The target is ribose-phosphate diphosphokinase from Rickettsia.

Target sequence: MKILAGSSNKLLASRLAIALNIKYIEPRITYFNDSEIKVEIQESFHNEDIIIVQSTSKPVNDRLIELFLLVDAAKKAGANRIILVMPYFGYARQDNINSQNIIPAKLIADFLEKLGVNHVITIDLHSDKIEKFFNIPVSKS

Starting binder sequence: EEESVEDALSRFQRRLRRASRRHPHRFDGGSGRLILLIMAIVFVLMLELAERRGSRASFREVRRMFDEALDNFDEEEERERRRRRRR

Backbone model:
Amino acid sequence: MKILAGSSNKLLASRLAIALNIKYIEPRITYFNDSEIKVEIQESFHNEDIIIVQSTSKPVNDRLIELFLLVDAAKKAGANRIILVMPYFGYARQDNINSQNIIPAKLIADFLEKLGVNHVITIDLHSDKIEKFFNIPVSKS
Amino acid sequence: EEESVEDALSRFQRRLRRASRRHPHRFDGGSGRLILLIMAIVFVLMLELAERRGSRASFREVRRMFDEALDNFDEEEERERRRRRRR
């Protein structure tokens, strides 16, 4: 089991690694001139459970895209299960059907599941509806 | 008298290692490791929240709650182990 740190929560990720006595991994995260994010993981995760730590706070959209890339990179590195520690969920306020029948928070939850997240751990932020958007286990603190 | 998050993390790690050594079959299984993982994550998040609020009382209360939770977990594992030996 290893911790993969997103750029928004390195302190939390390192503290979890200490508490669990497991390896702390910083991916290489760089930006292209057009602000596209590049994510590289420098080691293999063959059948290991991976804990990704990423809060999707400001800037919310960049944090989300980074998270999606981290999940995909971890899967391609051979991760068995992916547990997402997401203290803040940036689209949680958009949890109601709008006039165009769109629920943005559910769309983000669907993307995370499709990418291969097996479990989400978050802080109670807005409403109980957020848990229902996930078909995978969600733990709130 | 100032206790740090790092001190609390080190104590929690020692408690976890001790429990894992005493009950290897429980913690080598997928469900047991997931439960310990969730406990550790909640512990760190609650300590950081208490630290951000600057409340020493909240910080000490979080530590005490999780020390008790780990004590109860160890006691339940000991009870089950003793039951299996007696049967």

All structures and binding effects described here are computed predictions, not measurements.

## Variant 1

Is predicted binding to the target worse or better with Q13M+E48L?

Far worse. In the starting binder, Gln13 on helix 1 lies against target Ala19 and Asn21, while Glu48 on helix 2 touches target Leu12 and forms a salt bridge with Arg15. The variant has no reliable modelled pose. Losing the charge pair is a plausible cause, but either mutation could be responsible.

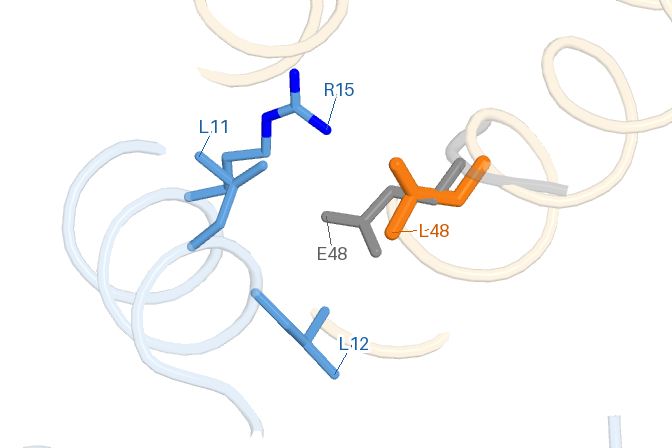
E48L, overlaid on the earlier pose near target Leu11, Leu12 and Arg15, with the old side chain gray, the new one orange and target residues blue. Here and below, any dashes link polar atoms that lie close in one sampled model; the text goes by what most predictions agree on, which may be fewer bonds.

## Variant 2

Does the R33A+E48L variant lose predicted affinity for the target?

Yes, a great deal. Binder Arg33 only grazes target Met1 beforehand, and afterwards the binder cannot be placed with any certainty. Both variants so far remove the acid that pairs with target Arg15, which casts suspicion on E48L without isolating it.

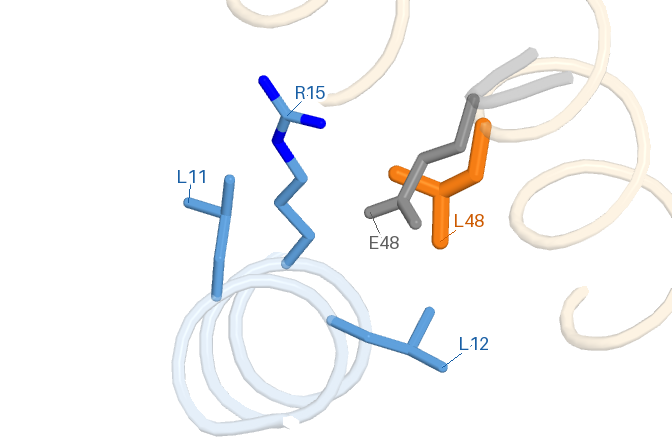
E48L, overlaid on the earlier pose beside target Leu11, Leu12 and Arg15.

## Variant 3

Should L34A be considered a gain-of-binding variant?

No, it is predicted to lose binding heavily, leaving no well-defined pose. Binder Leu34 merely brushes target His119 in the starting design, so its contacts do not explain a loss this large.

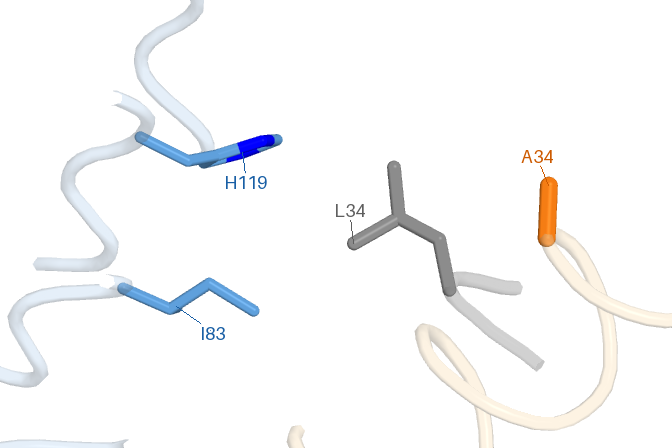
L34A, superimposed on the earlier pose with target Ile83 and His119.

## Variant 4

Does I41A tend to improve or spoil modelled binding?

It spoils it badly. Binder Ile41 rests on a hydrophobic patch of target Leu16, Val85 and Ile121, and with alanine no dependable pose emerges. In this design, a lone methyl group probably covers too little of the patch.

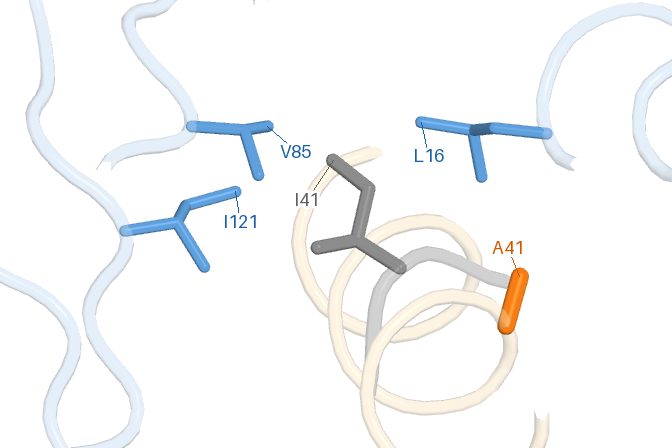
I41A with target Leu16, Val85 and Ile121.

## Variant 5

Where does L9Q land relative to the running best, still the starting design?

Far below it in predicted binding. Binder Leu9 leans on target Arg15, whereas the glutamine variant has no clear placement. Arginine has a hydrocarbon stem beneath its charged tip, which may suit leucine better than a polar amide.

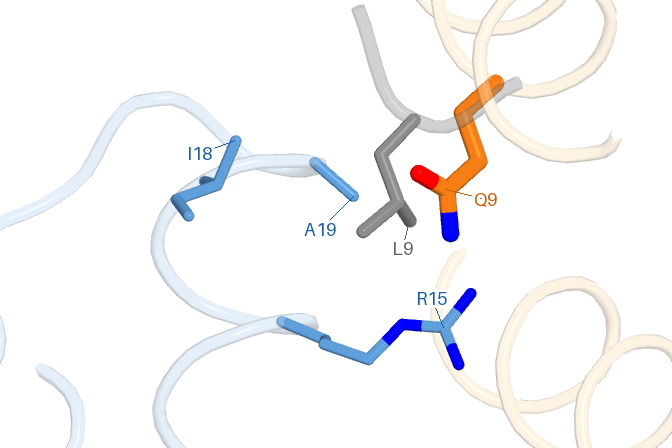
L9Q beside target Arg15, Ile18 and Ala19.

## Variant 6

Would R17H disrupt binding to the target?

No, it is predicted to enhance binding. Arg17, on binder helix 1, skims target Asn21, and histidine makes no lasting target contact, so the contacts leave the gain unexplained. R17H is carried forward.

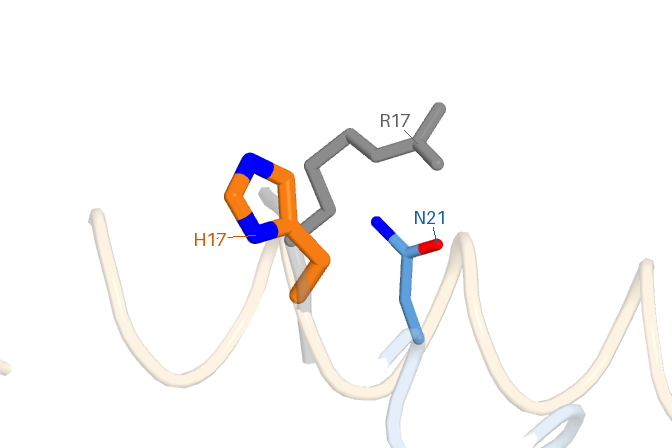
R17H near target Asn21.

## Variant 7

Is computed binding worse or better with I41V?

Better. Binder Val41 keeps the contacts with target Leu16 and Val85 but gives up Ile121, which binder Ile38 now reaches. Valine is branched and hydrophobic like isoleucine but one carbon smaller, and may let helix 2 settle more comfortably on the patch. I41V joins R17H in the running best.

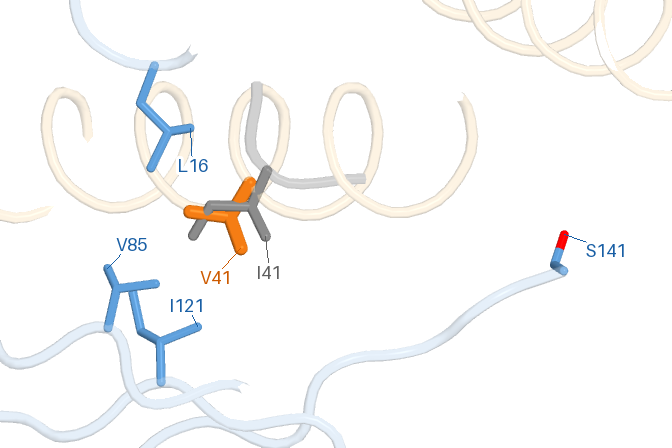
I41V among target Leu16, Val85, Ile121 and Ser141.

## Variant 8

Does the E6K variant lose affinity for the target?

No, predicted affinity is about the same. Neither glutamate nor lysine at binder position 6 holds a persistent target contact, which may be why reversing the charge matters little. The mutation is not kept.

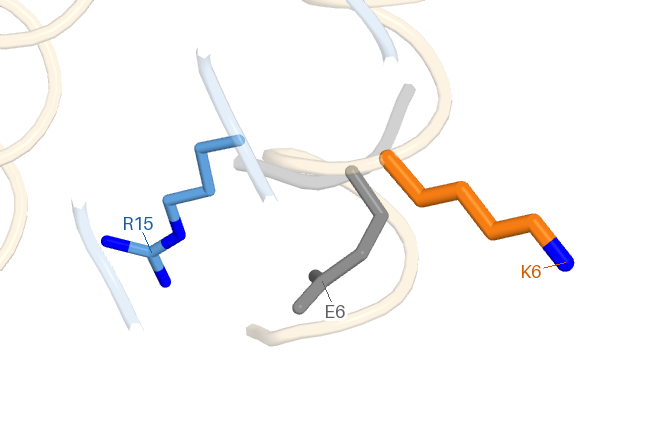
E6K near target Arg15.

## Variant 9

Should L37M count as a gain-of-binding variant?

No, modelled binding falls sharply. In the running best, Leu37 sits against target strand residues Ile51, Ile83 and Ile121; methionine trades Ile121 for target Met1. Elsewhere, binder Glu6, Val41 and Val42 gain contacts with target Arg15, Ile121 and Ser141 respectively, while binder Phe12 leaves target Ala19. The longer side chain may shift the binder into a poorer fit despite the added contacts.

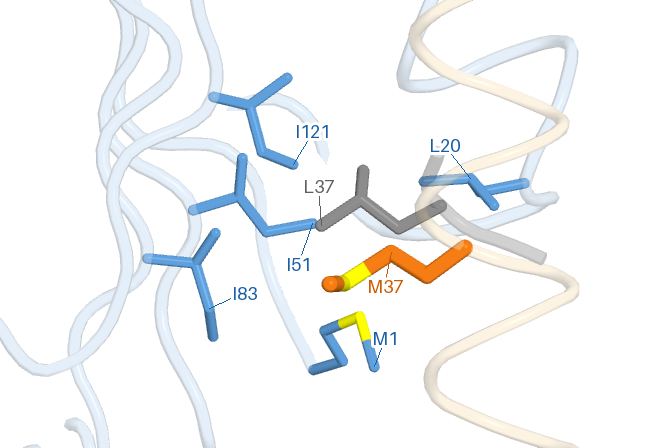
L37M with target Met1, Leu20, Ile51, Ile83 and Ile121.

## Variant 10

Is L37Y expected to improve or spoil binding?

It is expected to spoil it severely. Where binder Leu37 fits against target Ile51, Ile83 and Ile121, tyrosine yields no trustworthy pose. Together with the methionine result, this suggests little room for a longer or bulkier side chain.

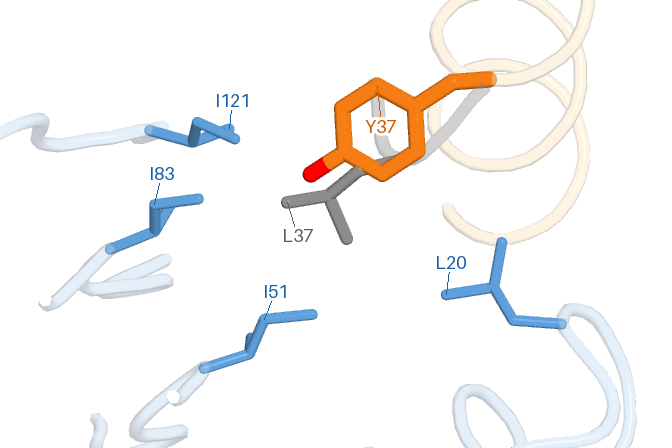
L37Y, overlaid on the earlier pose with target Leu20, Ile51, Ile83 and Ile121.

## Variant 11

Where does R33Y+L45F land relative to the running best?

Below it in predicted binding. Binder Tyr33 reaches target Met1, where arginine had no stable contact, but binder Phe45 keeps only target Ile123 and loses Leu12. Along helix 2, binder Leu37, Ile38 and Glu48 pick up target Leu16, Ser139 and Leu12 respectively, and binder Val44 loses target Leu16. The ring at position 45 may fit less well than leucine, though the two mutations cannot be separated.

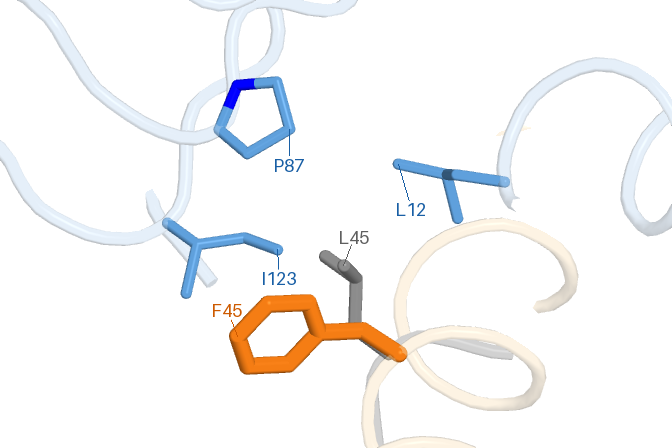
L45F beside target Leu12, Pro87 and Ile123.

## Variant 12

Would L37V+I38H disrupt binding to the target?

No, computed binding improves. Binder Val37 retains target Ile51, releases Ile83 and Ile121, and adds Met1. Binder His38 keeps isoleucine's contact with target Ile121 and extends to Ser139, while binder Val41 regains target Ile121. A compact residue at 37 may ease the fit, and histidine may suit a border between nonpolar and polar surface, but neither can be credited alone. Both are carried forward.

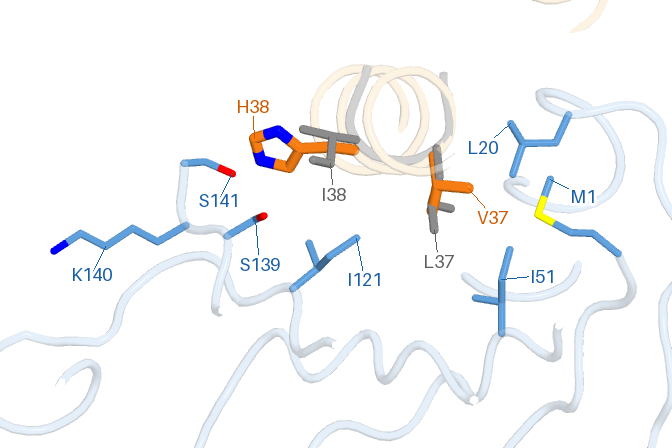
L37V+I38H with target Met1, Leu20, Ile51, Ile121 and Ser139 to Ser141.

## Variant 13

Is predicted binding worse or better with R85A?

Neither; it is essentially unchanged. Position 85 lies on binder helix 3, where neither arginine nor alanine engages the target. The running best keeps its arginine.

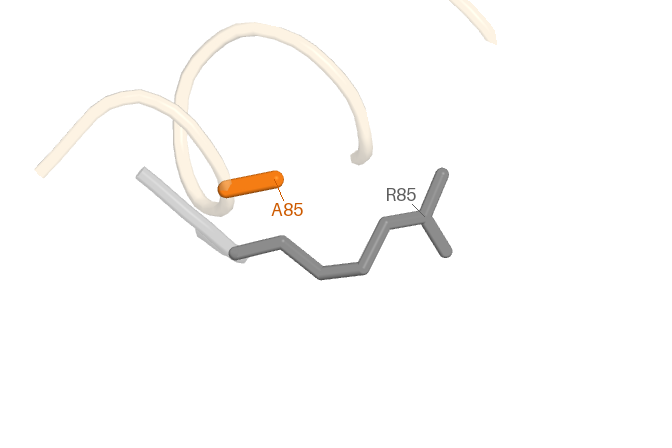
R85A, with no target residue close enough to be drawn.

## Variant 14

Does the L34I variant lose affinity for the target?

No, modelled affinity is preserved. Binder Leu34 now rests against target Ile83 and His119, and isoleucine does the same, so an equally large hydrophobic side chain seems to serve. Leu34 stays.

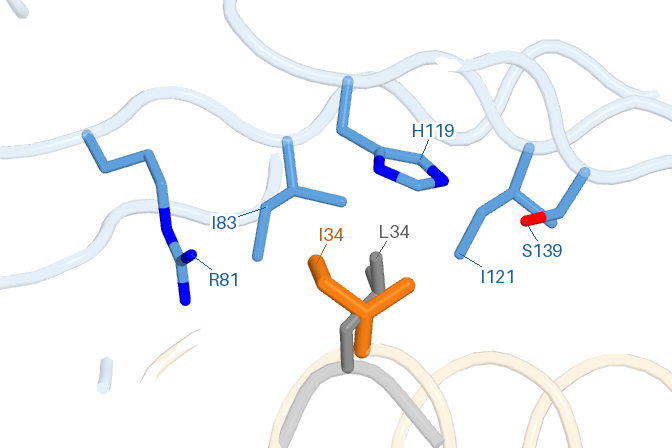
L34I with target Arg81, Ile83, His119, Ile121 and Ser139.

## Variant 15

Should V41A+L45S be considered a gain-of-binding variant?

No, its predicted effect is neutral, and it is not kept. Binder Ala41 only grazes the target patch that valine covered, and binder Ser45 holds target Ile123 but loses Leu12. Binder Glu48 picks up target Leu12, while binder Leu9 loses target Ile18. These contacts do not explain why alanine is tolerated here when I41A was so costly; the intervening mutations or Ser45 may change what position 41 needs.

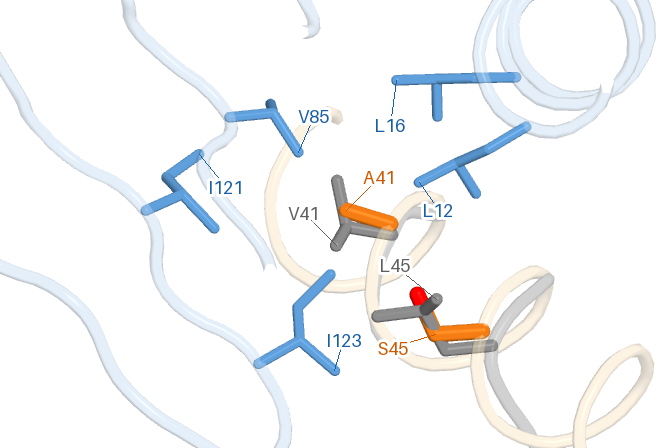
V41A+L45S with target Leu12, Leu16, Val85, Ile121 and Ile123.

## Variant 16

Does S10Q tend to improve or spoil predicted binding?

It seems to do neither. Serine and glutamine at binder position 10 both make only glancing contact with target Ile18, so the extra length apparently adds nothing. Ser10 stays.

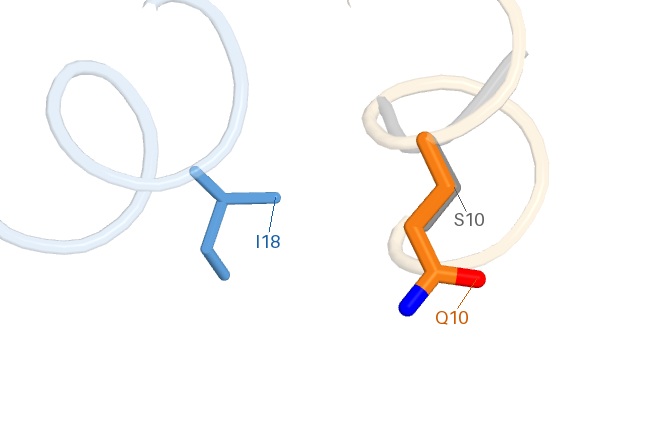
S10Q near target Ile18.

## Variant 17

Where does Q13V land relative to the running best?

Far below it in computed binding. Binder Gln13 spans target Ala19 and Asn21, whereas valine reaches only Ala19. Binder Phe12 loses target Ala19 as binder Leu9 gains it, and binder Glu6 forms a salt bridge with target Arg15. Glutamine's reach and polar tip may suit the target loop at Asn21, a reading also consistent with Q13M+E48L.

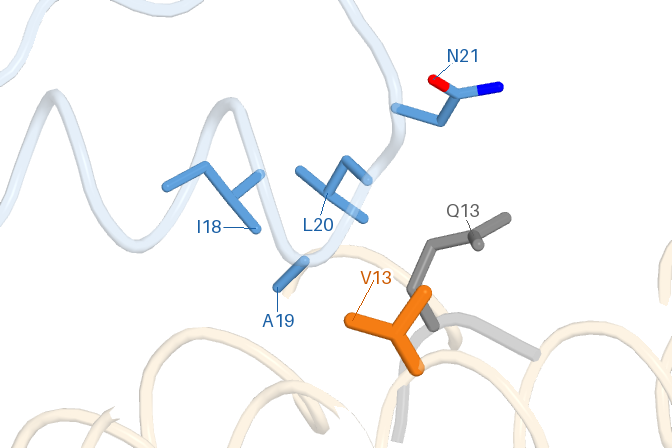
Q13V beside target Ile18, Ala19, Leu20 and Asn21.

## What the predictions favor

The best design overall carries R17H+L37V+I38H+I41V. It has a well-defined modelled interface and is predicted to bind far better than the start.

Final binder sequence: EEESVEDALSRFQRRLHRASRRHPHRFDGGSGRLILVHMAVVFVLMLELAERRGSRASFREVRRMFDEALDNFDEEEERERRRRRRR

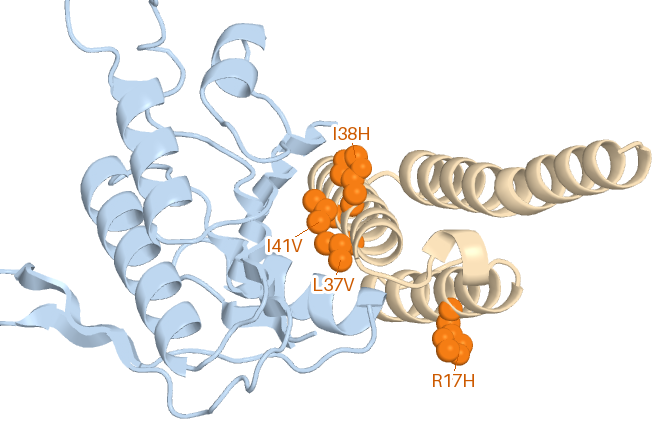
The whole final complex, with the target pale blue, the binder pale orange and the side chains that differ from the start as orange spheres.

The predictions favor a binder whose helix 2 lays modest aliphatic side chains on the target's hydrophobic helix and strand surface. Binder Val37 meets target Met1 and Ile51, and binder Val41 covers target Leu16, Val85 and Ile121. Binder Ala40, Val44 and Leu45 extend this face toward target Leu20, Leu12 and Ile123. Leucine or isoleucine serves at binder position 34, and histidine at 38 is favored in company with Val37.

Around target Arg15, the favored design combines nonpolar contact from binder Val5, Leu9 and Val44 with salt bridges from Glu48 and Glu51, although Val5, Val44 and Glu51 were never varied. On binder helix 1, glutamine is favored at 13, and histidine over arginine at 17 for no evident reason.

The predictions argue against methionine or tyrosine at binder position 37, glutamine at 9, valine at 13, alanine at 34, the aromatic pair at 33 and 45, and probably loss of the acid at 48. Alanine at 41 is a risk that depends on the rest of the design, while the mutations tried at 6, 10 and 85 make little difference.